The target was the crossover junction endodeoxyribonuclease RusA.

Target sequence: MSDYLEIALPYPPSVNHYWRHTKAGTHYISREGKAFRAKVLNICKQFDPFNGAVKIQIYVYYPDNRSRDPDNLQKALFDALTASGLIKDDNNKIIKDYRVVGMDEIRKGGMVVIKIKGLDDA

Starting binder sequence: NRRRMSPSELLRLLREFESIAEKFSISNLESLLRQLKYEAERSDDPYLLDFQIDTVKAIIEEKKAAQ

Backbone model:
């Protein structure tokens, strides 16, 4: 039986607000990024982690009608899923397949719904 | 694991909450936001409350921008 795990998550901060860069060329997680990571951890800690490769479907409920790049949010989202322990890493050996679907429905505050399935569990 | 409500049920509840909250004044929304934050801090599972907080914050900012 093929089971997708469905999880509603808060809308991720943009890449520009997730990471901060020093003049020395290093980077660190912003306050907004740390808050997002903490919320994702709290949500995802109840689920058994995926130990191998995964497929991920991302359904995006944008916070408003402004035009947005559909791939703007994946970096923060995948980083937070990795930091939560739900997936082992966010590289091509773990995330084998993903797609992003922009929903027509606007949600005040935004939201993403992910559907995630382990490829080693099939 | 069915411990937490499904995304479908969460969306249904948040749609209802949003339609009600949009009718509130900014002052009432700020009071509601404080109450939701207080309850979320005391809850062992603030899942729905955290989304409701995001919604109320967004409505407040939208209403302030329209002033």
């Amino acid at each position: 039986m093929s089971d997708y795990l469905e999880i509603a998550l808060p809308y991720p901060p943009s890449v520009n607000h997730y990471w901060r860069h020093t003049k020395a060329g290093t980077h660190y997680i912003s306050r907004e990024g740390k808050a997002f990571r903490a919320k994702v951890l709290n949500i995802c800690k109840q689920f058994d982690p995926f130990n191998g490769a995964v497929k991920i479907q991302i359904y995006v409920y944008y916070p408003d009608n402004r035009s947005r790049d559909p791939d703007n949010l994946q970096k923060a989202l995948f980083d937070a899923l990795t930091a939560s322990g739900l997936i082992k890493d966010d590289n091509n050996k773990i995330i084998k397949d993903y797609r992003v679907v922009g929903m027509d429905e606007i949600r005040k505050g935004g939201m993403v719904v992910i559907k995630i399935k382990g490829l080693d569990d099939a | 694991n069915r411990r937490r409500m499904s995304p479908s049920e969460l969306l249904r509840l948040l749609r209802e909450f949003e339609s009600i909250a949009e009718k509130f004044s900014i002052s009432n929304l700020e009071s509601l936001l404080r109450q939701l934050k207080y309850e979320a801090e005391r809850s062992d599972d603030p899942y729905l409350l955290d989304f409701q907080i995001d919604t109320v914050k967004a409505i407040i900012e939208e209403k302030k921008a329209a002033q």

All structures and changes in binding reported here were computed, not measured.

## Variant 1

R3H+R4Q+F51S probably lowered predicted affinity. In the binder's third helix, Phe51 had packed against target Ala8, Leu9, Pro10 and Met111, whereas serine made no stable contact. In the N-terminal loop, Gln4 hydrogen-bonded to target Gln46 instead of the Ile43 backbone, and His3 only grazed Gln46. Lost hydrophobic packing was the likeliest cause, and the starting design remained the parent.

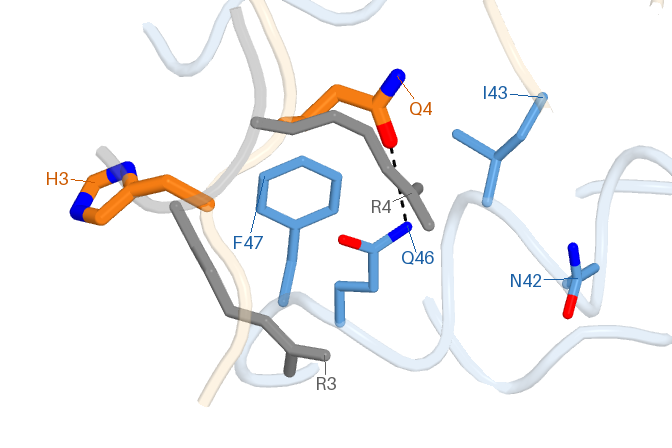
R4Q and R3H near target Asn42, Ile43, Gln46 and Phe47, with old side chains gray, new ones orange and target residues blue. The close-ups each come from a single predicted structure, whose polar contacts are dashed; the description keeps to bonds found in a majority of the models.

## Variant 2

F51L+A58L was expected to make binding much weaker. No reliable bound structure emerged. Leucine may have filled the binder's Phe51 site poorly, or crowded target Lys108 where the small Ala58 had rested, but the effects could not be separated.

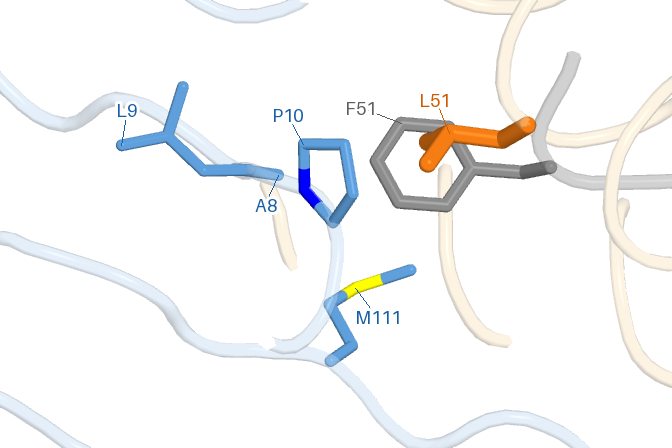
F51L beside target Ala8, Leu9, Pro10 and Met111.

## Variant 3

Predicted binding for L11K+E18P seemed far weaker than for the parent. The complex could not be modelled with confidence. In the binder's first helix, Leu11 had lain against target Tyr61, Arg107 and Met111, and Glu18 had formed a salt bridge with Arg107. Lysine plausibly introduced repulsion, while proline removed the acid and may have distorted the helix.

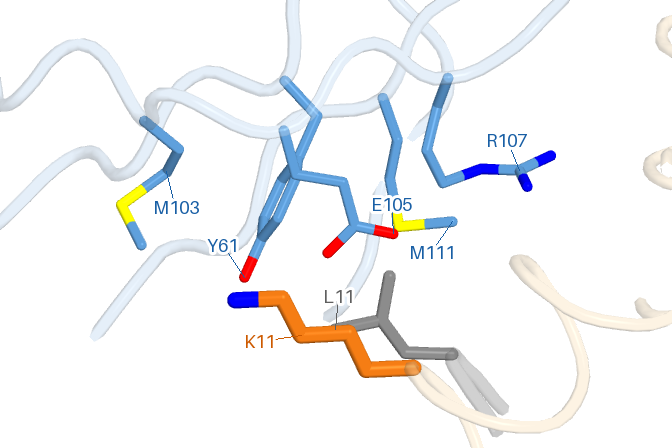
L11K, overlaid on the parent's pose, with target Tyr61, Arg107 and Met111.

## Variant 4

With P7A+R15K, computed affinity slipped. Both sites lay in the binder's first helix. Ala7 kept proline's contacts with target Glu6 and Val113 but lost Ile7 and Ala8. Lys15 scarcely reached target Glu105, with which arginine had formed a salt bridge. Either shorter side chain could have contributed, and neither was kept.

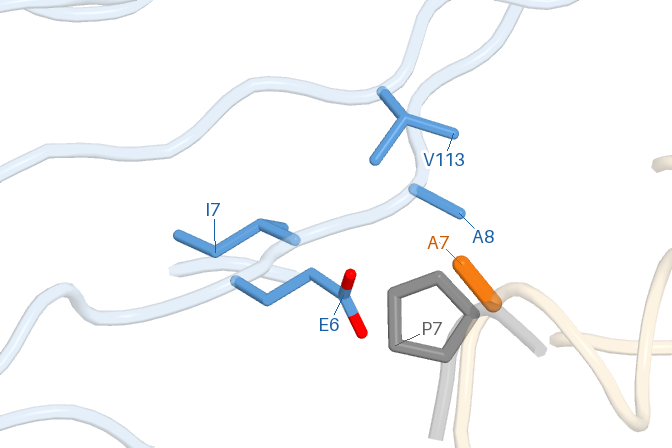
P7A against target Glu6, Ile7, Ala8 and Val113.

## Variant 5

The predicted affinity of D50Y+D54S exceeded that of the parent. In the binder's third helix, Asp50 had made no lasting contact, but tyrosine packed against Lys39, Asn42 and Ile43 on a target helix. Ser54 gave up aspartate's salt bridge to target Lys39 and settled against Gly109. The added aromatic surface plausibly outweighed the lost charge pair. This variant became the parent.

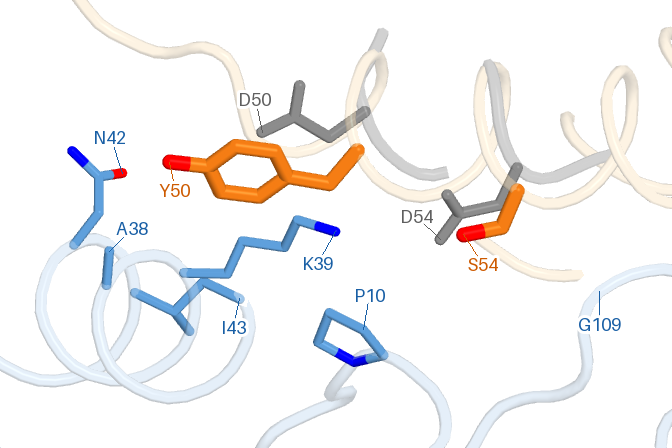
D50Y and D54S with target Lys39, Asn42, Ile43 and Gly109.

## Variant 6

The modelled outcome of R3N+R4Y+Y47F was an improvement. Binder Tyr4 replaced arginine's hydrogen bond to target Gln46 with packing against Gln46 and the target's Phe47. The binder's own Phe47, in the third helix, lost tyrosine's hydrogen bond to the target Ala8 backbone but still packed against Ala8 and Ile43. Binder position 3 remained unengaged. The new ring at position 4 offered the simplest explanation, and all three mutations were carried forward.

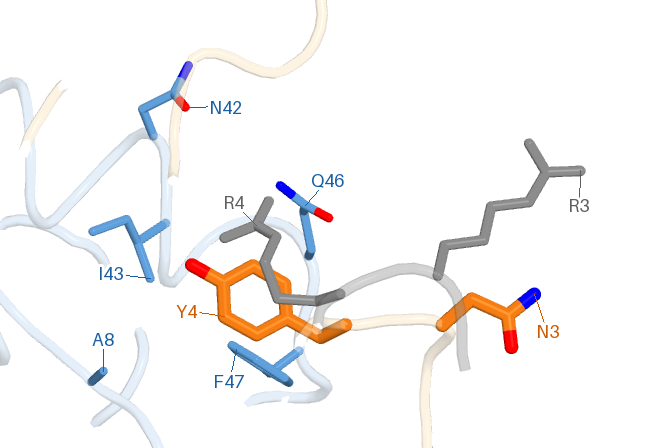
R4Y and R3N near target Ile43, Gln46 and Phe47.

## Variant 7

E22K+F51K probably caused a large loss in predicted affinity. No dependable binding arrangement was found. Binder Glu22, in the first helix, had paired with target Lys108, so reversing its charge could have turned attraction into repulsion. Lys51 also put a charge where phenylalanine had covered a nonpolar patch.

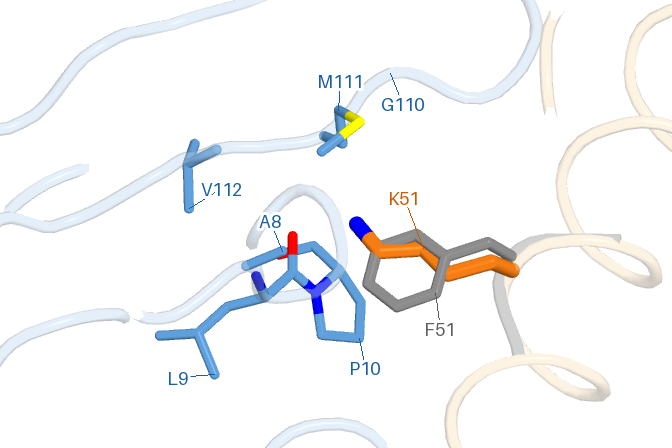
F51K, overlaid on the parent's pose, with target Ala8, Leu9, Pro10 and Met111.

## Variant 8

There was reason to expect much weaker binding from L10I+L11D+E22D. Binder Asp11 gained a salt bridge to target Arg107 but lost leucine's packing against Tyr61 and Met111, and binder Glu18 switched from Arg107 to Lys108. Ile10 only brushed target Met111, against which leucine had packed, while Asp22 still paired with Lys108. The new charge pair apparently could not replace nonpolar contact.

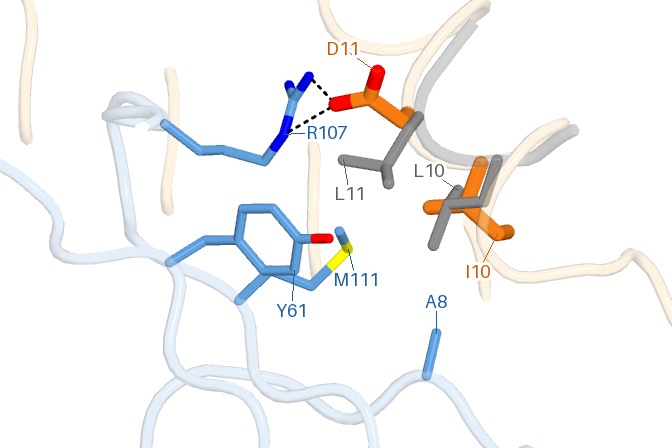
L11D and L10I with target Ala8, Tyr61, Arg107 and Met111.

## Variant 9

Predicted binding strength for F47A+Y50K+K57R seemed lower than for the parent. Binder Ala47 no longer reached target Ala8 or Ile43, and Lys50 kept only a glancing contact with Asn42 in place of tyrosine's broad packing. Binder position 57 stayed clear of the target. Removing the neighboring rings probably accounted for the decline.

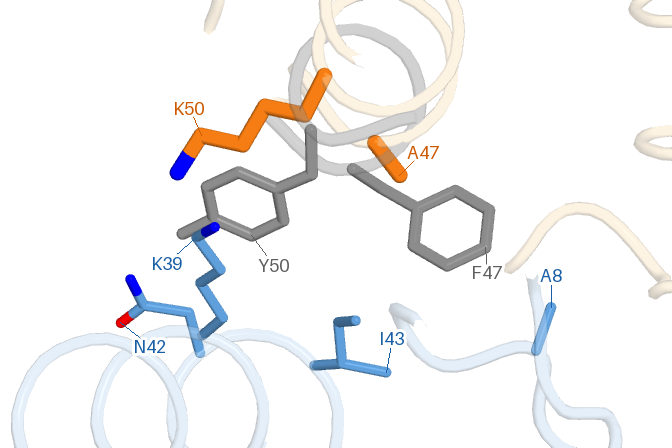
Y50K and F47A with target Ala8, Lys39, Asn42 and Ile43.

## Variant 10

With F51W+E62Q, modelled affinity fell sharply. Binder Trp51 touched the same target residues as phenylalanine, and Gln62, further along the third helix, exchanged a salt bridge with target Lys108 for a hydrogen bond. Binder Phe47 lost target Ala8, and Tyr50 lost target Lys39. The larger ring may have displaced its neighbors, although the contacts did not fully explain so large a drop.

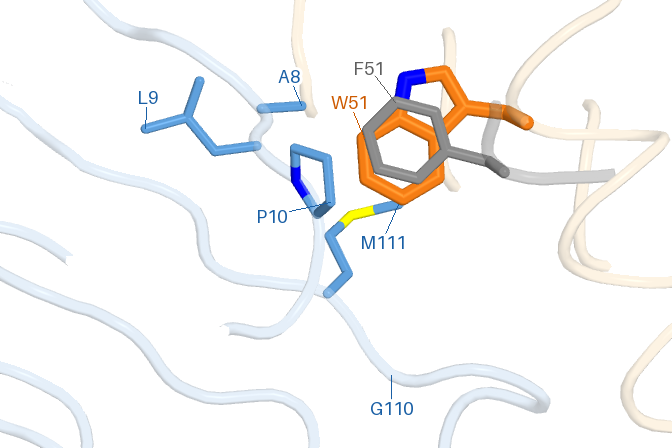
F51W against target Ala8, Leu9, Pro10 and Met111.

## Variant 11

The computed affinity of E39K+S54D surpassed that of the parent. Binder position 39, in the second helix, had no stable target contact with either residue. The restored Asp54 traded serine's packing on target Gly109 for light contacts with Pro10, Lys39, Lys108 and Gly109, without regaining its salt bridge. Binder Tyr4 gained a hydrogen bond to the target Glu6 backbone. An acid near the target's lysines may have helped, but the contacts left the cause unclear. This variant became the parent.

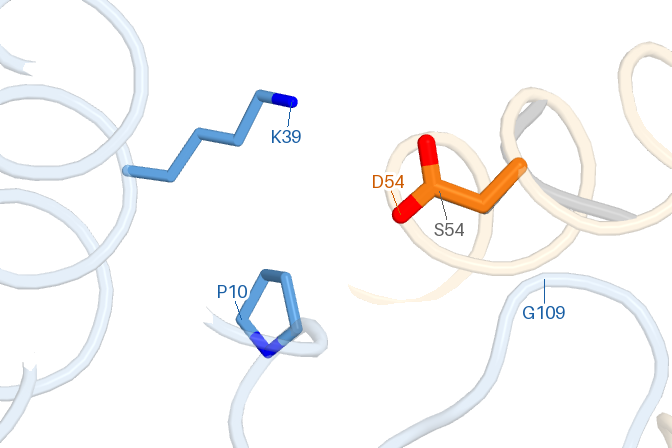
S54D near target Pro10, Lys39 and Gly109.

## Variant 12

The predicted outcome of N1D+Y4F+Y50K was a large loss. Binder Phe4, lacking the hydroxyl, lost the hydrogen bond to target Glu6 and the packing on target Phe47, and only skimmed Gln46. Asp1 lost asparagine's faint contact with Gln46, and Lys50 again hardly reached target Asn42. Weakening both tyrosine sites together may explain why the drop exceeded that of variant 9.

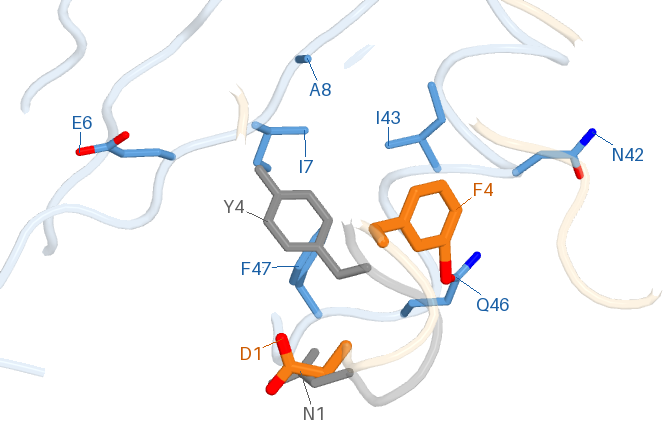
Y4F and N1D near target Glu6, Gln46 and Phe47.

## Variant 13

L11F+E22Q probably reduced predicted affinity. Binder Phe11 kept leucine's partners and added target Val113, but Gln22 lost the salt bridge to target Lys108. Hydrogen bonds from binder Leu14 to target Arg107 and from Thr55 to the Lys108 backbone also disappeared. The lost charge, or a shift caused by the bulkier ring, could have been responsible.

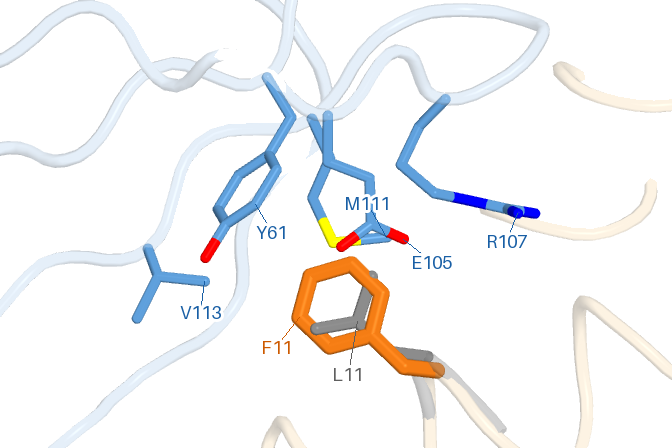
L11F with target Tyr61, Arg107, Met111 and Val113.

## Variant 14

L10F+L11Q+Y50N was expected to weaken binding greatly. The model gave no trustworthy complex. The mutations enlarged binder Leu10 beside target Met111, made the Leu11 site polar and removed Tyr50 from the target helix. Any of these could have disrupted packing.

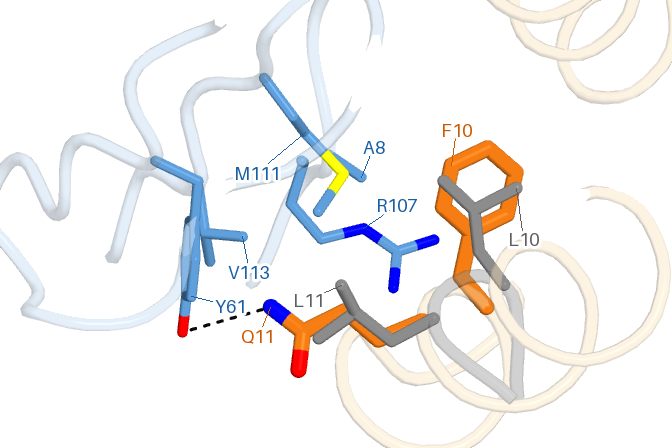
L11Q and L10F with target Ala8, Tyr61, Arg107 and Met111.

## Variant 15

Computed binding for L14V+E18L+T55E seemed far weaker than for the parent. Binder Val14 lost the backbone hydrogen bond to target Arg107, and Leu18 lost the salt bridge to it while still touching Lys108. Glu55 paired with Arg107 instead but gave up threonine's hydrogen bond to the Lys108 backbone, and binder Glu22 lost its salt bridge too. This basic target loop appeared to need precisely placed partners, beyond simply a nearby acid.

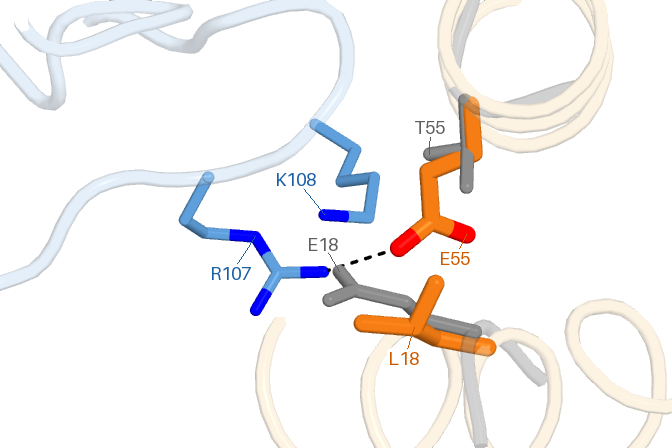
T55E and E18L beside target Arg107 and Lys108.

## Variant 16

With Y50D+E62S, predicted affinity declined. Returning binder position 50 to aspartate abolished its packing against target Lys39, Asn42 and Ile43. Ser62 kept only a hydrogen bond to target Lys108, where glutamate had provided packing and a salt bridge. Both losses plausibly contributed, and the parent was retained.

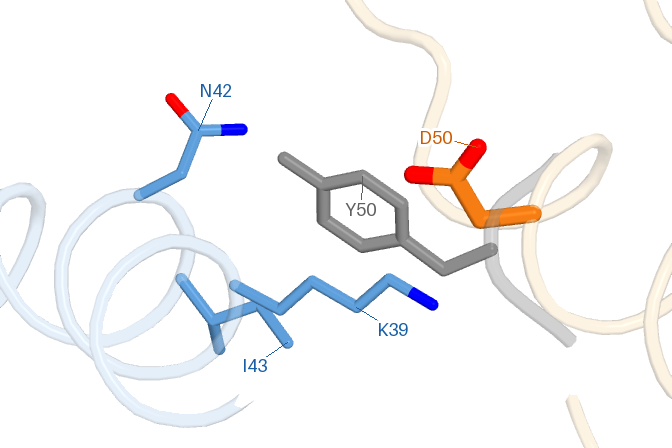
Y50D facing target Lys39, Asn42 and Ile43.

## The best design and the target's preferences

Variant 11 was the best design, with a confidently modelled interface and much stronger predicted binding than the start. It carried R3N+R4Y+E39K+Y47F+D50Y, position 54 having returned to aspartate.

Final binder sequence: NRNYMSPSELLRLLREFESIAEKFSISNLESLLRQLKYKAERSDDPFLLYFQIDTVKAIIEEKKAAQ

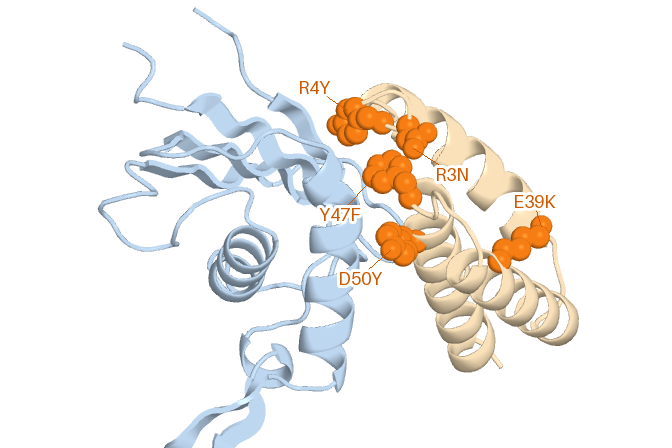
The final complex, with the target pale blue, the binder pale orange and side chains differing from the start as orange spheres.

Because mutations were always combined, individual preferences remained inferences. The predictions favored a closely fitted hydrophobic center, with binder Phe51 on target Ala8, Leu9, Pro10 and Met111, Leu11 on Tyr61 and Met111, and Pro7 on Ala8 and Val113. They also favored aromatic binder residues along the target helix: Tyr50 against Lys39, Asn42 and Ile43, Phe47 against Ile43, and Tyr4 against Gln46 and nearby target Phe47, with a hydrogen bond to the Glu6 backbone.

Around target Arg107 and Lys108, the predictions favored binder glutamates at 18, 22 and 62, hydrogen bonds from Thr55 and the Leu14 backbone, and the small Ala58. Binder Arg15 complemented target Glu105. They disfavored polar, charged or differently sized replacements for binder Leu11 and Phe51, loss of the rings at 47 and 50, and neutralizing or reversing the acids facing the basic loop.